The target is a chitin-binding type-3 domain-containing protein from Pseudomonadota.

Target sequence (residues unprefixed): MNLEELIAKTCVIGVSYFDTNGELMKQTQFAGQVLKVDAELGITVQLRHTDTSVQQADFIVPPNLDAWFKAPPGHYKHAPSGVDMENPDYLVTWNVYRTQENKPEGQHEWWEWVPNTERPQVGQDAGAG

Starting antibody Fv (H: heavy, L: light, each numbered sequentially): VH: QVQLVQSGAEVKKPGASVKVSCKASGYTFTKYIINWVRQATGQGLEWMGWMYSGLDYTGYAQKFQGRVTMTRNTSISTAYMELSSLRSEDTAVYYCARAPARGPYDLTNGFDVWGQGTTVTVSS VL: QSVLTQPPSVSAAPGQKVTISCSGSSSDFRYDDVYWYQQLPGTAPKLLIYSNDKRPSGIPDRFSGSKSGTSATLGITGLQTGDEADYYCGTSDIVLQGDPVFGGGTKLTVL

Predicted complex (target, then binder):
């Protein structure tokens, strides 16, 4: 599979955020459709929310296909996240770590995105792995 | 030294368009993101949008979607912001500001260099 | 998307300490980095603090930042008359990849 094959495909995205100690801080879910792909900028997803009055910016994930799995047929719902998608093409999961490094300017902190390469388990939450 | 130099003040009538330029020097223009921020007299800062200087990739604030266009000319290290269908409430100082590029999924409000500002006055 | 609330003004005498708060309306604010800008009268904003508590080169250590939960704080010690300015906090929503937003600003008067 190459990046261009994702264009127009639908997905449910799961993101887990971890602190500097490796402890889980937050999990989020989104549903959407791939708008465009770029090997440097990433994969841009137009988000869909069940409440049409909610405005969501496009969401970008890194261009690493190891996080992408064909979704089993089904109805993926998670009301708190506004996810309600019938038969998405893919499930996508990312683990995001708060990391630190010392730089000449001082201690620097950022978020590092790591693909979750284990096939997600289908449940109430999309992207549960 | 890193510098952003903007075009001069503009006076416009309602319904017109304005295009502000922002010329970068002292750094590799295509490796950064240019943001546009405006400020009405006596008011706070309002983010308008961003543009990746190295690729044709932009994001606009919803309030300005459909009225703003951000472009660049990489051969002269210059960014542009065009705002159309001007109204009196668009009277403001318009700033360009660069952000360090850490990737589109880690964009933050870290505008480390600002232009001097361009005053745009919209009056009938 | 978070709304950033700052006090509209603060004041203190030369040599004193002042703090300026920035509160995020969303619980996701706790995951976002906070930036602080100084705007001297008639000038463009200047980055004062990045990533919650880091100073760019050239910013004196009497300026400090901190963040806890849904609140961030800019601290200024040894106040000088030249510190009289508007101060803005800024952030973006890392969880939703939301747009950059600014607080309403705080006018610091040095009396």
């Amino acid at each position: 599979m190459n990046l261009e094959e994702l264009i127009a495909k639908t997905c449910v995205i799961g993101v887990s955020y971890f602190d500097t100690n490796g402890e889980l801080m937050k999990q989020t879910q989104f549903a959407g459709q791939v708008l465009k792909v770029d090997a440097e900028l990433g994969i841009t997803v137009q988000l869909r929310h069940t409440d049409t009055s909610v405005q969501q910016a496009d969401f970008i994930v890194p261009p690493n296909l190891d996080a992408w799995f064909k979704a089993p047929p089904g109805h993926y719902k998670h009301a708190p996240s506004g996810v309600d998608m019938e038969n998405p093409d893919y499930l996508v999961t990312w683990n995001v770590y708060r990391t630190q490094e010392n730089k000449p300017e001082g201690q620097h902190e950022w978020w590092e995105w790591v693909p979750n390469t284990e096939r997600p388990q289908v449940g109430q939450d999309a992207g549960a792995g | 030294q890193v510098q952003l130099v903007q075009s001069g003040a503009e006076v416009k009538k309602p319904g017109a368009s304005v295009k502000v330029s922002c010329k970068a020097s002292g750094y590799t223009f295509t490796k950064y993101i240019i943001n546009w921020v405006r400020q009405a007299t006596g008011q706070g800062l309002e983010w308008m949008g961003w543009m990746y200087s190295g690729l044709d990739y932009t994001g606009y604030a919803q309030k300005f979607q459909g009225r703003v266009t951000m472009t660049r000319n990489t051969s002269i290290s210059t960014a542009y912001m065009e705002l159309s269908s001007l109204r009196s409430e668009d009277t403001a100082v318009y700033y360009c500001a660069r952000a360090p590029a850490r990737g589109p999924y880690d964009l933050t409000n870290g505008f480390d260099v600002w232009g001097q500002g361009t005053t745009v006055t919209v009056s009938s | 998307q978070s709304v950033l609330t700052q006090p509209p003004s603060v004041s203190a005498a030369p040599g004193q300490k002042v703090t300026i708060s920035c509160s995020g309306s969303s619980s996701d604010f706790r995951y976002d980095d906070v930036y602080w800008y100084q705007q001297l009268p008639g000038t463009a904003p200047k980055l004062l603090i990045y990533s919650n508590d880091k100073r760019p080169s050239g910013i004196p250590d009497r300026f400090s930042g901190s963040k806890s939960g849904t609140s961030a704080t800019l601290g200024i010690t040894g106040l000088q008359t030249g510190d009289e300015a508007d101060y803005y906090c800024g952030t973006s929503d890392i969880v939703l990849q939301g747009d950059p937003v600014f607080g309403g600003g705080t006018k610091l008067t040095v009396l």

Every structure and binding outcome here is a computed prediction, not a measurement.

## Round 1: H:D106S

H:Asp106 in CDR-H3 grazes Trp110 and Trp111. Is the H:D106S variant a weaker or stronger partner for the target?

Prediction: Apparently neither. Serine still brushes Trp111, suggesting the acid contributes little here. The starting design remains the template, our best design so far.

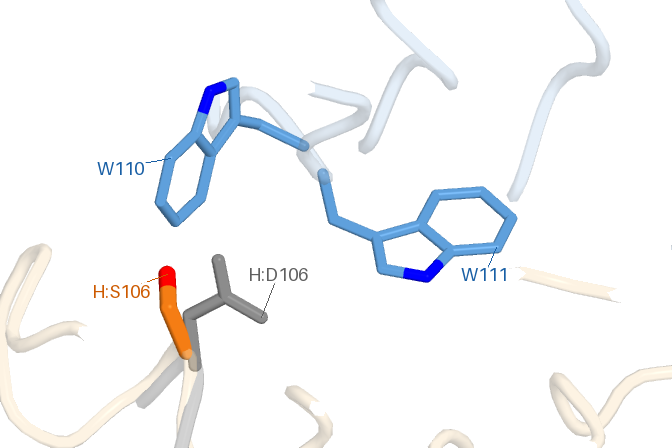
H:D106S beside Trp110 and Trp111, with the old side chain gray, the new one orange and target residues blue. Dashes in these pictures mark polar contacts in a single prediction; the discussion ignores those that don't recur across predictions.

## Round 2: H:Y57E + H:Y105F

H:Tyr57 in CDR-H2 rests against Lys36, Leu41 and Ile60 and hydrogen-bonds to Thr44. H:Tyr105 in CDR-H3 covers Ile60, Val61 and Pro62. True or false: this pair would favor binding?

Prediction: False; it would strongly disfavor binding. No reliable pose emerges. Putting a charge against a largely hydrophobic patch may be costly, though neither substitution is tested alone.

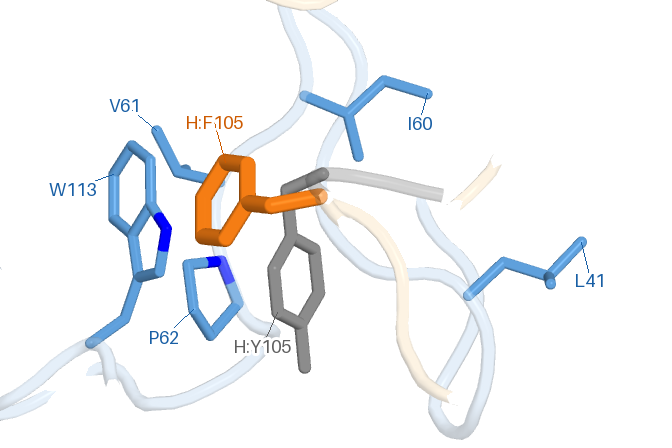
H:Y105F, overlaid on the template's pose, near Ile60, Val61 and Pro62.

## Round 3: L:R30E

L:Arg30 in CDR-L1 makes no lasting target contact. Would we expect L:R30E to bind less well than the template?

Prediction: No, comparable binding is expected. Glutamate also stays clear, probably explaining why the charge reversal is tolerated, although L:Val95 loses touch with Tyr17. The template stands.

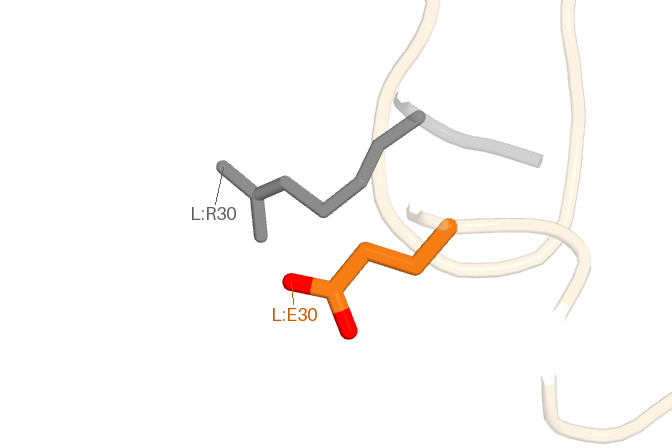
L:R30E, with no target residue close enough to show.

## Round 4: H:L55H + L:N52H

H:Leu55 in CDR-H2 leans on Leu41, while L:Asn52 in CDR-L2 just reaches Arg98. Is the binder improved by two histidines?

Prediction: It appears not; little changes. H:His55 keeps Leu41 and hydrogen-bonds to Glu40, and L:His52 skims Arg98 and Glu109. The new bond may only repay the cost of displacing water. Neither substitution is kept.

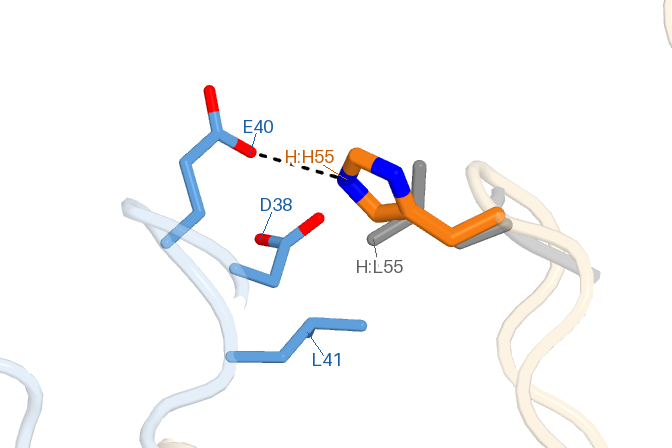
H:L55H beside Asp38, Glu40 and Leu41.

## Round 5: H:P104N + L:K54G

H:Pro104 in CDR-H3 sits against Ile60; L:Lys54 in CDR-L2 has no regular target partner. Does this pair strengthen, weaken or preserve binding?

Prediction: Weakens it, by this estimate. H:Asn104 gives up Ile60 and only grazes Glu40 and Leu41, while L:Gly54 stays unengaged. Losing proline's packing and rigidity is a plausible cause, though the glycine could contribute.

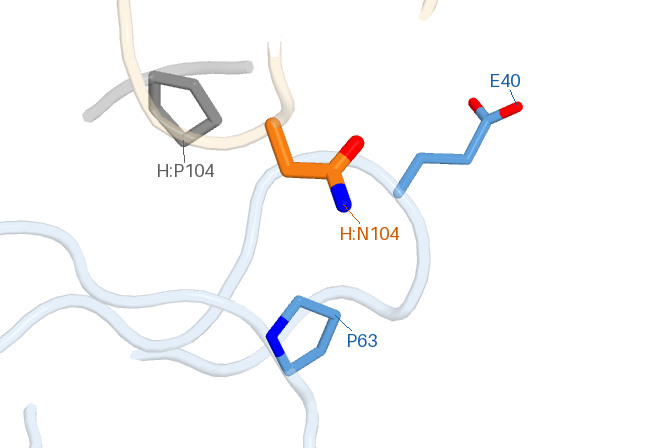
H:P104N near Glu40 and Pro63, with the template overlaid on the new pose.

## Round 6: H:R102N + L:Y31F + L:Q97H

H:Arg102 in CDR-H3 brushes His108, Glu109 and Trp110, and L:Tyr31 in CDR-L1 lies against Met25 and Lys26. L:Gln97 in CDR-L3 contacts Phe59 and Ile60, hydrogen-bonding to the latter's backbone. Which binds more strongly, variant or template?

Prediction: The template, by far. The variant cannot be placed with confidence. Histidine may fail to reproduce glutamine's backbone bond, but the three effects cannot be separated.

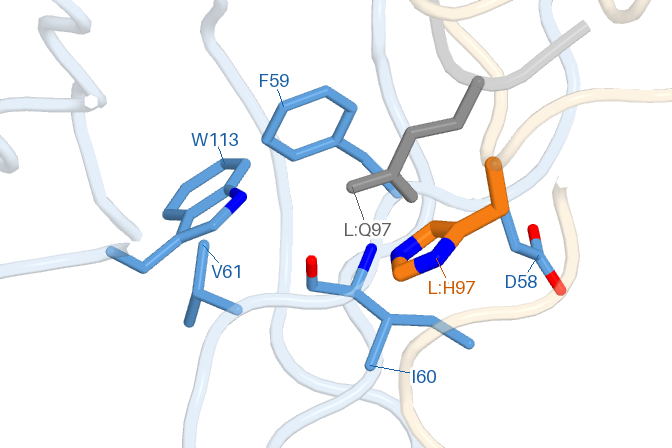
L:Q97H, overlaid on the template's pose, near Phe59 and Ile60.

## Round 7: L:L96S

L:Leu96 in CDR-L3 presses against Phe30. Does L:L96S make a weaker or stronger partner?

Prediction: Stronger, it appears. Serine leaves Phe30 and only lightly touches Ala57 and Phe59. These contacts do not explain the gain; perhaps a smaller residue lets the loop settle more easily. This variant becomes the template.

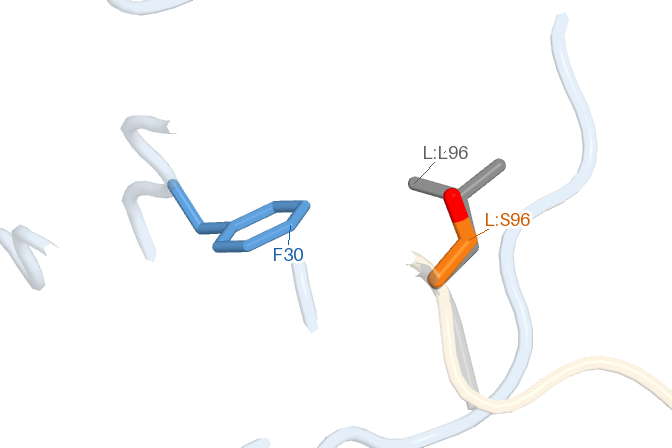
L:L96S beside Phe30.

## Round 8: H:L55D + H:Y105F + L:R55S

H:Leu55 now meets Asp38 and Leu41, and H:Tyr105 covers Ile60, Val61, Pro62 and Trp113. L:Arg55 in CDR-L2 has no stable contact. True or false: these substitutions would favor binding?

Prediction: False; they would sharply disfavor it. H:Asp55 lands near Asp38, H:Phe105 loses Val61, and L:Ser55 remains uninvolved. Repulsion between the acids probably hurts, perhaps compounded by the reduced packing.

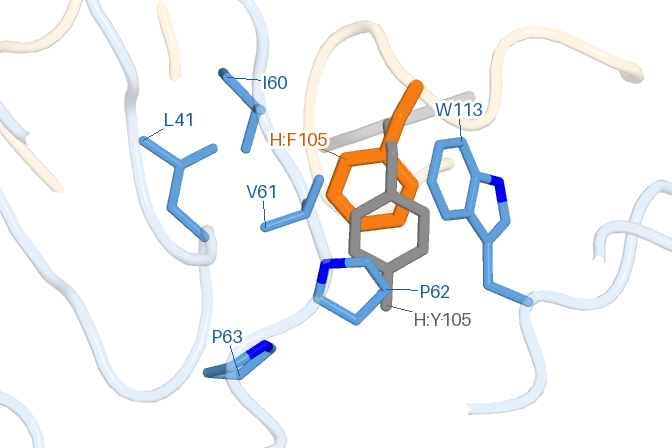
H:Y105F among Ile60, Val61, Pro62 and Trp113.

## Round 9: L:Y50H + L:V95L

Framework residue L:Tyr50 skims His108, and L:Val95 in CDR-L3 rests on Lys26. Should we anticipate weaker binding from this pair?

Prediction: Yes, weaker binding is anticipated. Yet L:His50 settles against His108 and Trp110, while L:Leu95 keeps Lys26 and adds packing and a backbone hydrogen bond with Tyr17. The richer contacts leave the loss unexplained.

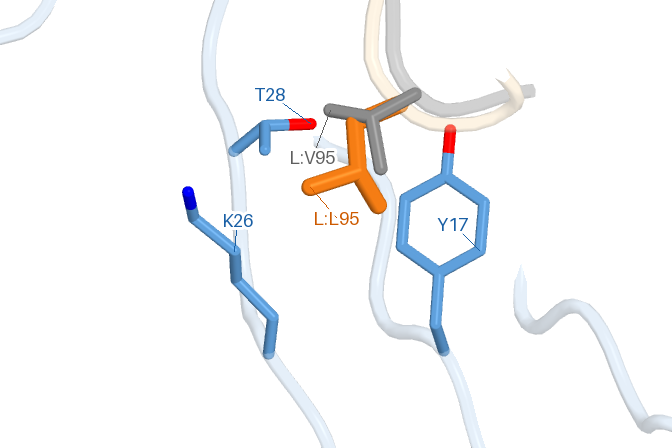
L:V95L near Tyr17, Lys26 and Thr28.

## Round 10: H:Y105W + H:L107P

H:Tyr105 lies across Ile60, Val61, Pro62 and Trp113, while its CDR-H3 neighbor H:Leu107 has no consistent contact. Do these substitutions improve the binder?

Prediction: It appears so. H:Trp105 keeps those partners and adds Leu41, Gly42 and Pro63; H:Pro107 stays unengaged. The pose shifts, bringing H:Leu55 onto Glu40 and L:Ile94 onto Tyr17, while H:Tyr52 leaves Leu41 and H:Tyr57 leaves Lys36. The larger ring probably covers this nonpolar patch better, and proline may shape the loop. Both enter the template.

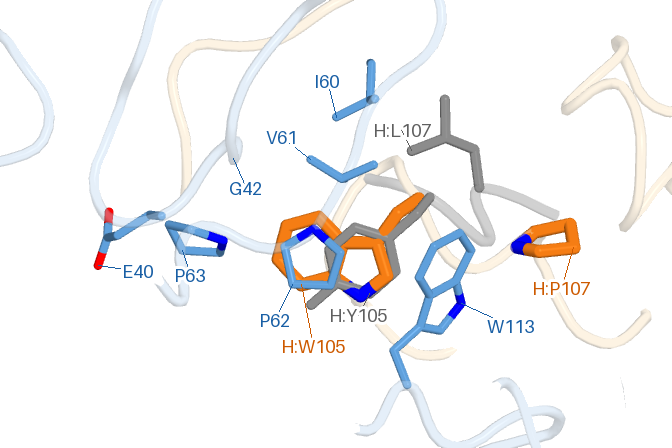
H:Y105W + H:L107P near Gly42, Ile60 through Pro63, and Trp113.

## Round 11: H:L55I + H:R98W + L:D32T

H:Leu55 contacts Glu40 and Leu41, H:Arg98 in CDR-H3 grazes Glu105, and L:Asp32 in CDR-L1 lacks a firm partner. What is our best estimate: is binding strengthened, weakened or preserved?

Prediction: Weakened, by this estimate. H:Ile55 meets Asp38 and Leu41, while neither H:Trp98 nor L:Thr32 engages. H:Asp106 gains a hydrogen bond to the Trp111 backbone, but L:Asp28 loses its salt bridge to Lys26, which may matter more.

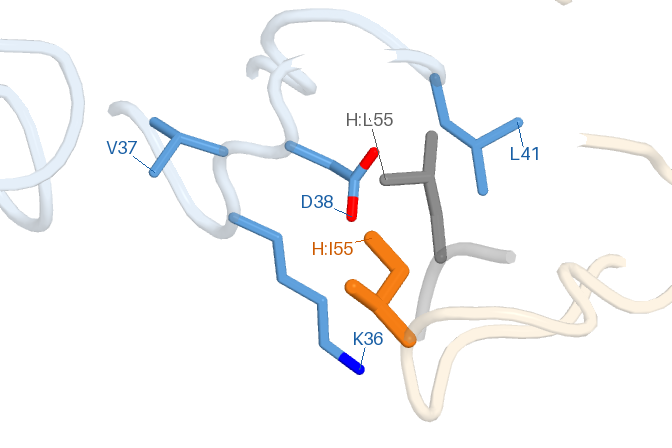
H:L55I near Asp38 and Leu41, with the template overlaid on the new pose.

## Round 12: L:D99V

L:Asp99 in CDR-L3 has no persistent contact with the target. Which ranks as the stronger binder, L:D99V or the template?

Prediction: The template, by a wide margin. Valine does not engage either, while H:Tyr57 gains Ile60 and L:Val95 gains Phe30. Contacts cannot account for the drop; the aspartate might support the loop's conformation.

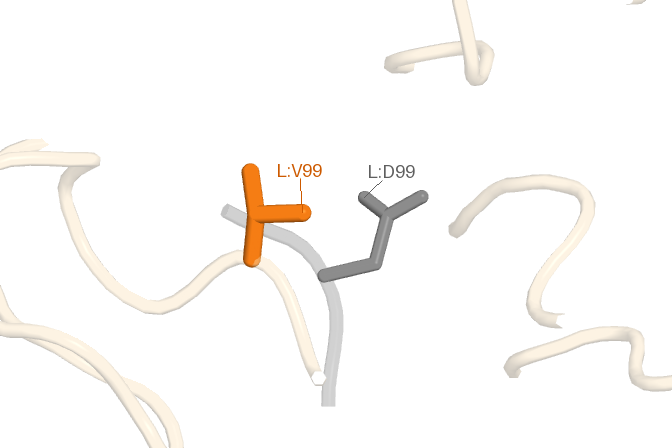
L:D99V, with no target residue near enough to draw.

## Round 13: L:R30E

L:Arg30 still has no hold on the target in the current template. Does L:R30E make a weaker or stronger partner in this setting?

Prediction: Apparently neither. Glutamate again finds no partner, consistent with a position outside the interface. The template is unchanged.

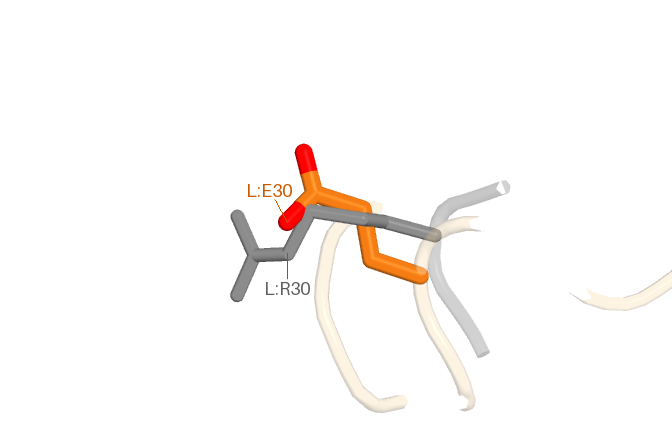
L:R30E, with no target residue within drawing range.

## Round 14: H:Y57H + H:G103R + L:K54L

H:Tyr57 now rests only on Leu41. Neither H:Gly103 in CDR-H3 nor L:Lys54 makes lasting contact. True or false: this trio would favor binding?

Prediction: True, and strongly. H:His57 keeps Leu41, H:Arg103 just reaches Glu109, and L:Leu54 stays clear. Elsewhere, H:Tyr32 gains packing and a hydrogen bond with Glu105, H:Asp106 settles against Glu109, and H:Leu55 loosens from Leu41. Arginine may draw this acidic target loop closer, though no substitution can be credited alone. All three join the template.

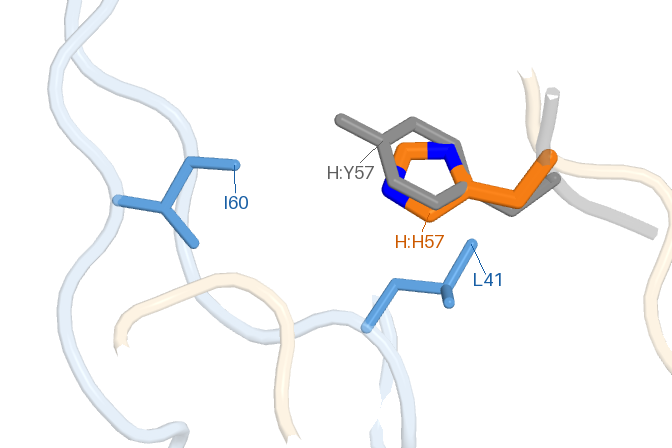
H:Y57H beside Leu41 and Ile60.

## Round 15: H:L55I

H:Leu55 now only brushes Glu40 and Leu41. Would we expect H:L55I to bind less well?

Prediction: No, similar binding is expected. Isoleucine fits against Leu41, and H:Gln62 picks up Gln55. Swapping similar hydrophobic side chains seems to matter little here, and the template keeps leucine.

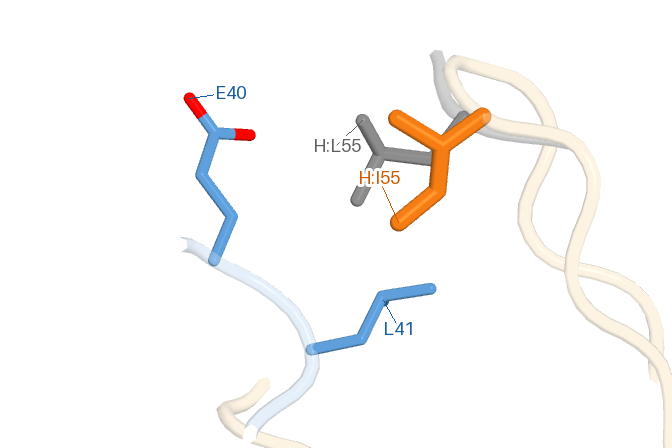
H:L55I beside Glu40 and Leu41.

## Round 16: H:A101H + H:N109M + L:I94R

In CDR-H3, H:Ala101 skims Gly106 and His108, and H:Asn109 leans on Trp110. L:Ile94 in CDR-L3 nestles against Tyr17 and Trp111. Is the binder improved by these substitutions?

Prediction: It appears not; binding worsens. The pose moves: H:His101 grazes Glu40, H:Met109 disengages, and L:Arg94 keeps only Trp111. H:Leu55 regains Leu41, but H:Tyr32 releases Glu105 and H:Asp106 slips off Glu109. A looser hold on that target loop is the likely cost.

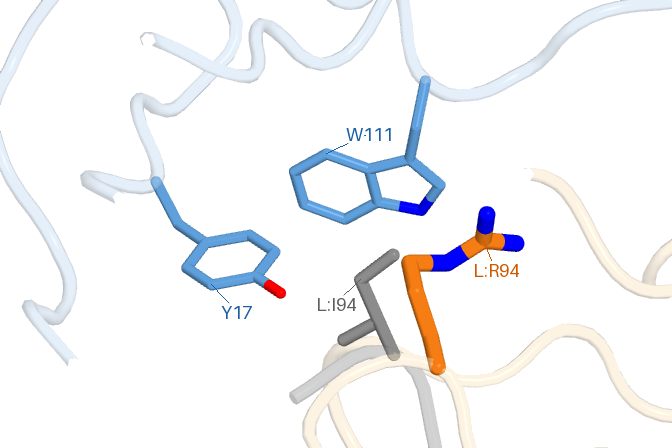
L:I94R beside Tyr17 and Trp111.

## What this target wants

The best design comes from round 14 and carries H:Y57H + H:G103R + H:Y105W + H:L107P + L:K54L + L:L96S. It is predicted to bind far better than the start, with a confidently modeled interface.

Final sequence: VH: QVQLVQSGAEVKKPGASVKVSCKASGYTFTKYIINWVRQATGQGLEWMGWMYSGLDHTGYAQKFQGRVTMTRNTSISTAYMELSSLRSEDTAVYYCARAPARRPWDPTNGFDVWGQGTTVTVSS VL: QSVLTQPPSVSAAPGQKVTISCSGSSSDFRYDDVYWYQQLPGTAPKLLIYSNDLRPSGIPDRFSGSKSGTSATLGITGLQTGDEADYYCGTSDIVSQGDPVFGGGTKLTVL

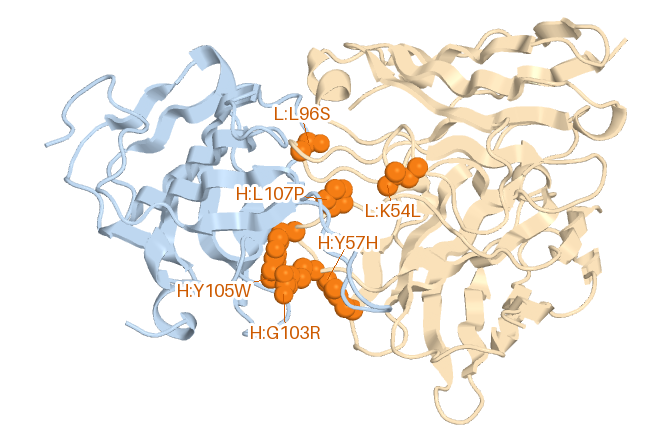
The final complex, with the target pale blue, the binder pale orange and side chains changed from the start as orange spheres.

The predictions favor a broad aromatic ring at H:105, covering Ile60 through Pro63 and Trp113, with H:Pro104 alongside on Leu41 and Ile60. They also favor engaging the stretch from Glu105 to Trp111. There, H:Tyr32 hydrogen-bonds to Glu105, H:Asp106 bonds to the backbone of Trp110 and Trp111, and H:Pro107, H:Asn109 and L:Tyr50 lie against those tryptophans.

On the light chain, the favored design pairs acids with target bases: L:Asp28 with Lys26 and L:Asp33 with Arg98. It keeps L:Tyr31 on Met25 and Lys26, branched hydrophobic residues at L:94 and L:95 against Tyr17, and L:Gln97 bonded to the Ile60 backbone. A small serine at L:96 is the only predicted gain traced to a single substitution.

The predictions argue against valine in place of L:Asp99, even though it lacks steady target contact. Less certainly, because these substitutions come in groups, they disfavor acids at H:55 or H:57, asparagine at H:104, phenylalanine at H:105 and arginine at L:94. Extra contacts alone do not guarantee better predicted binding.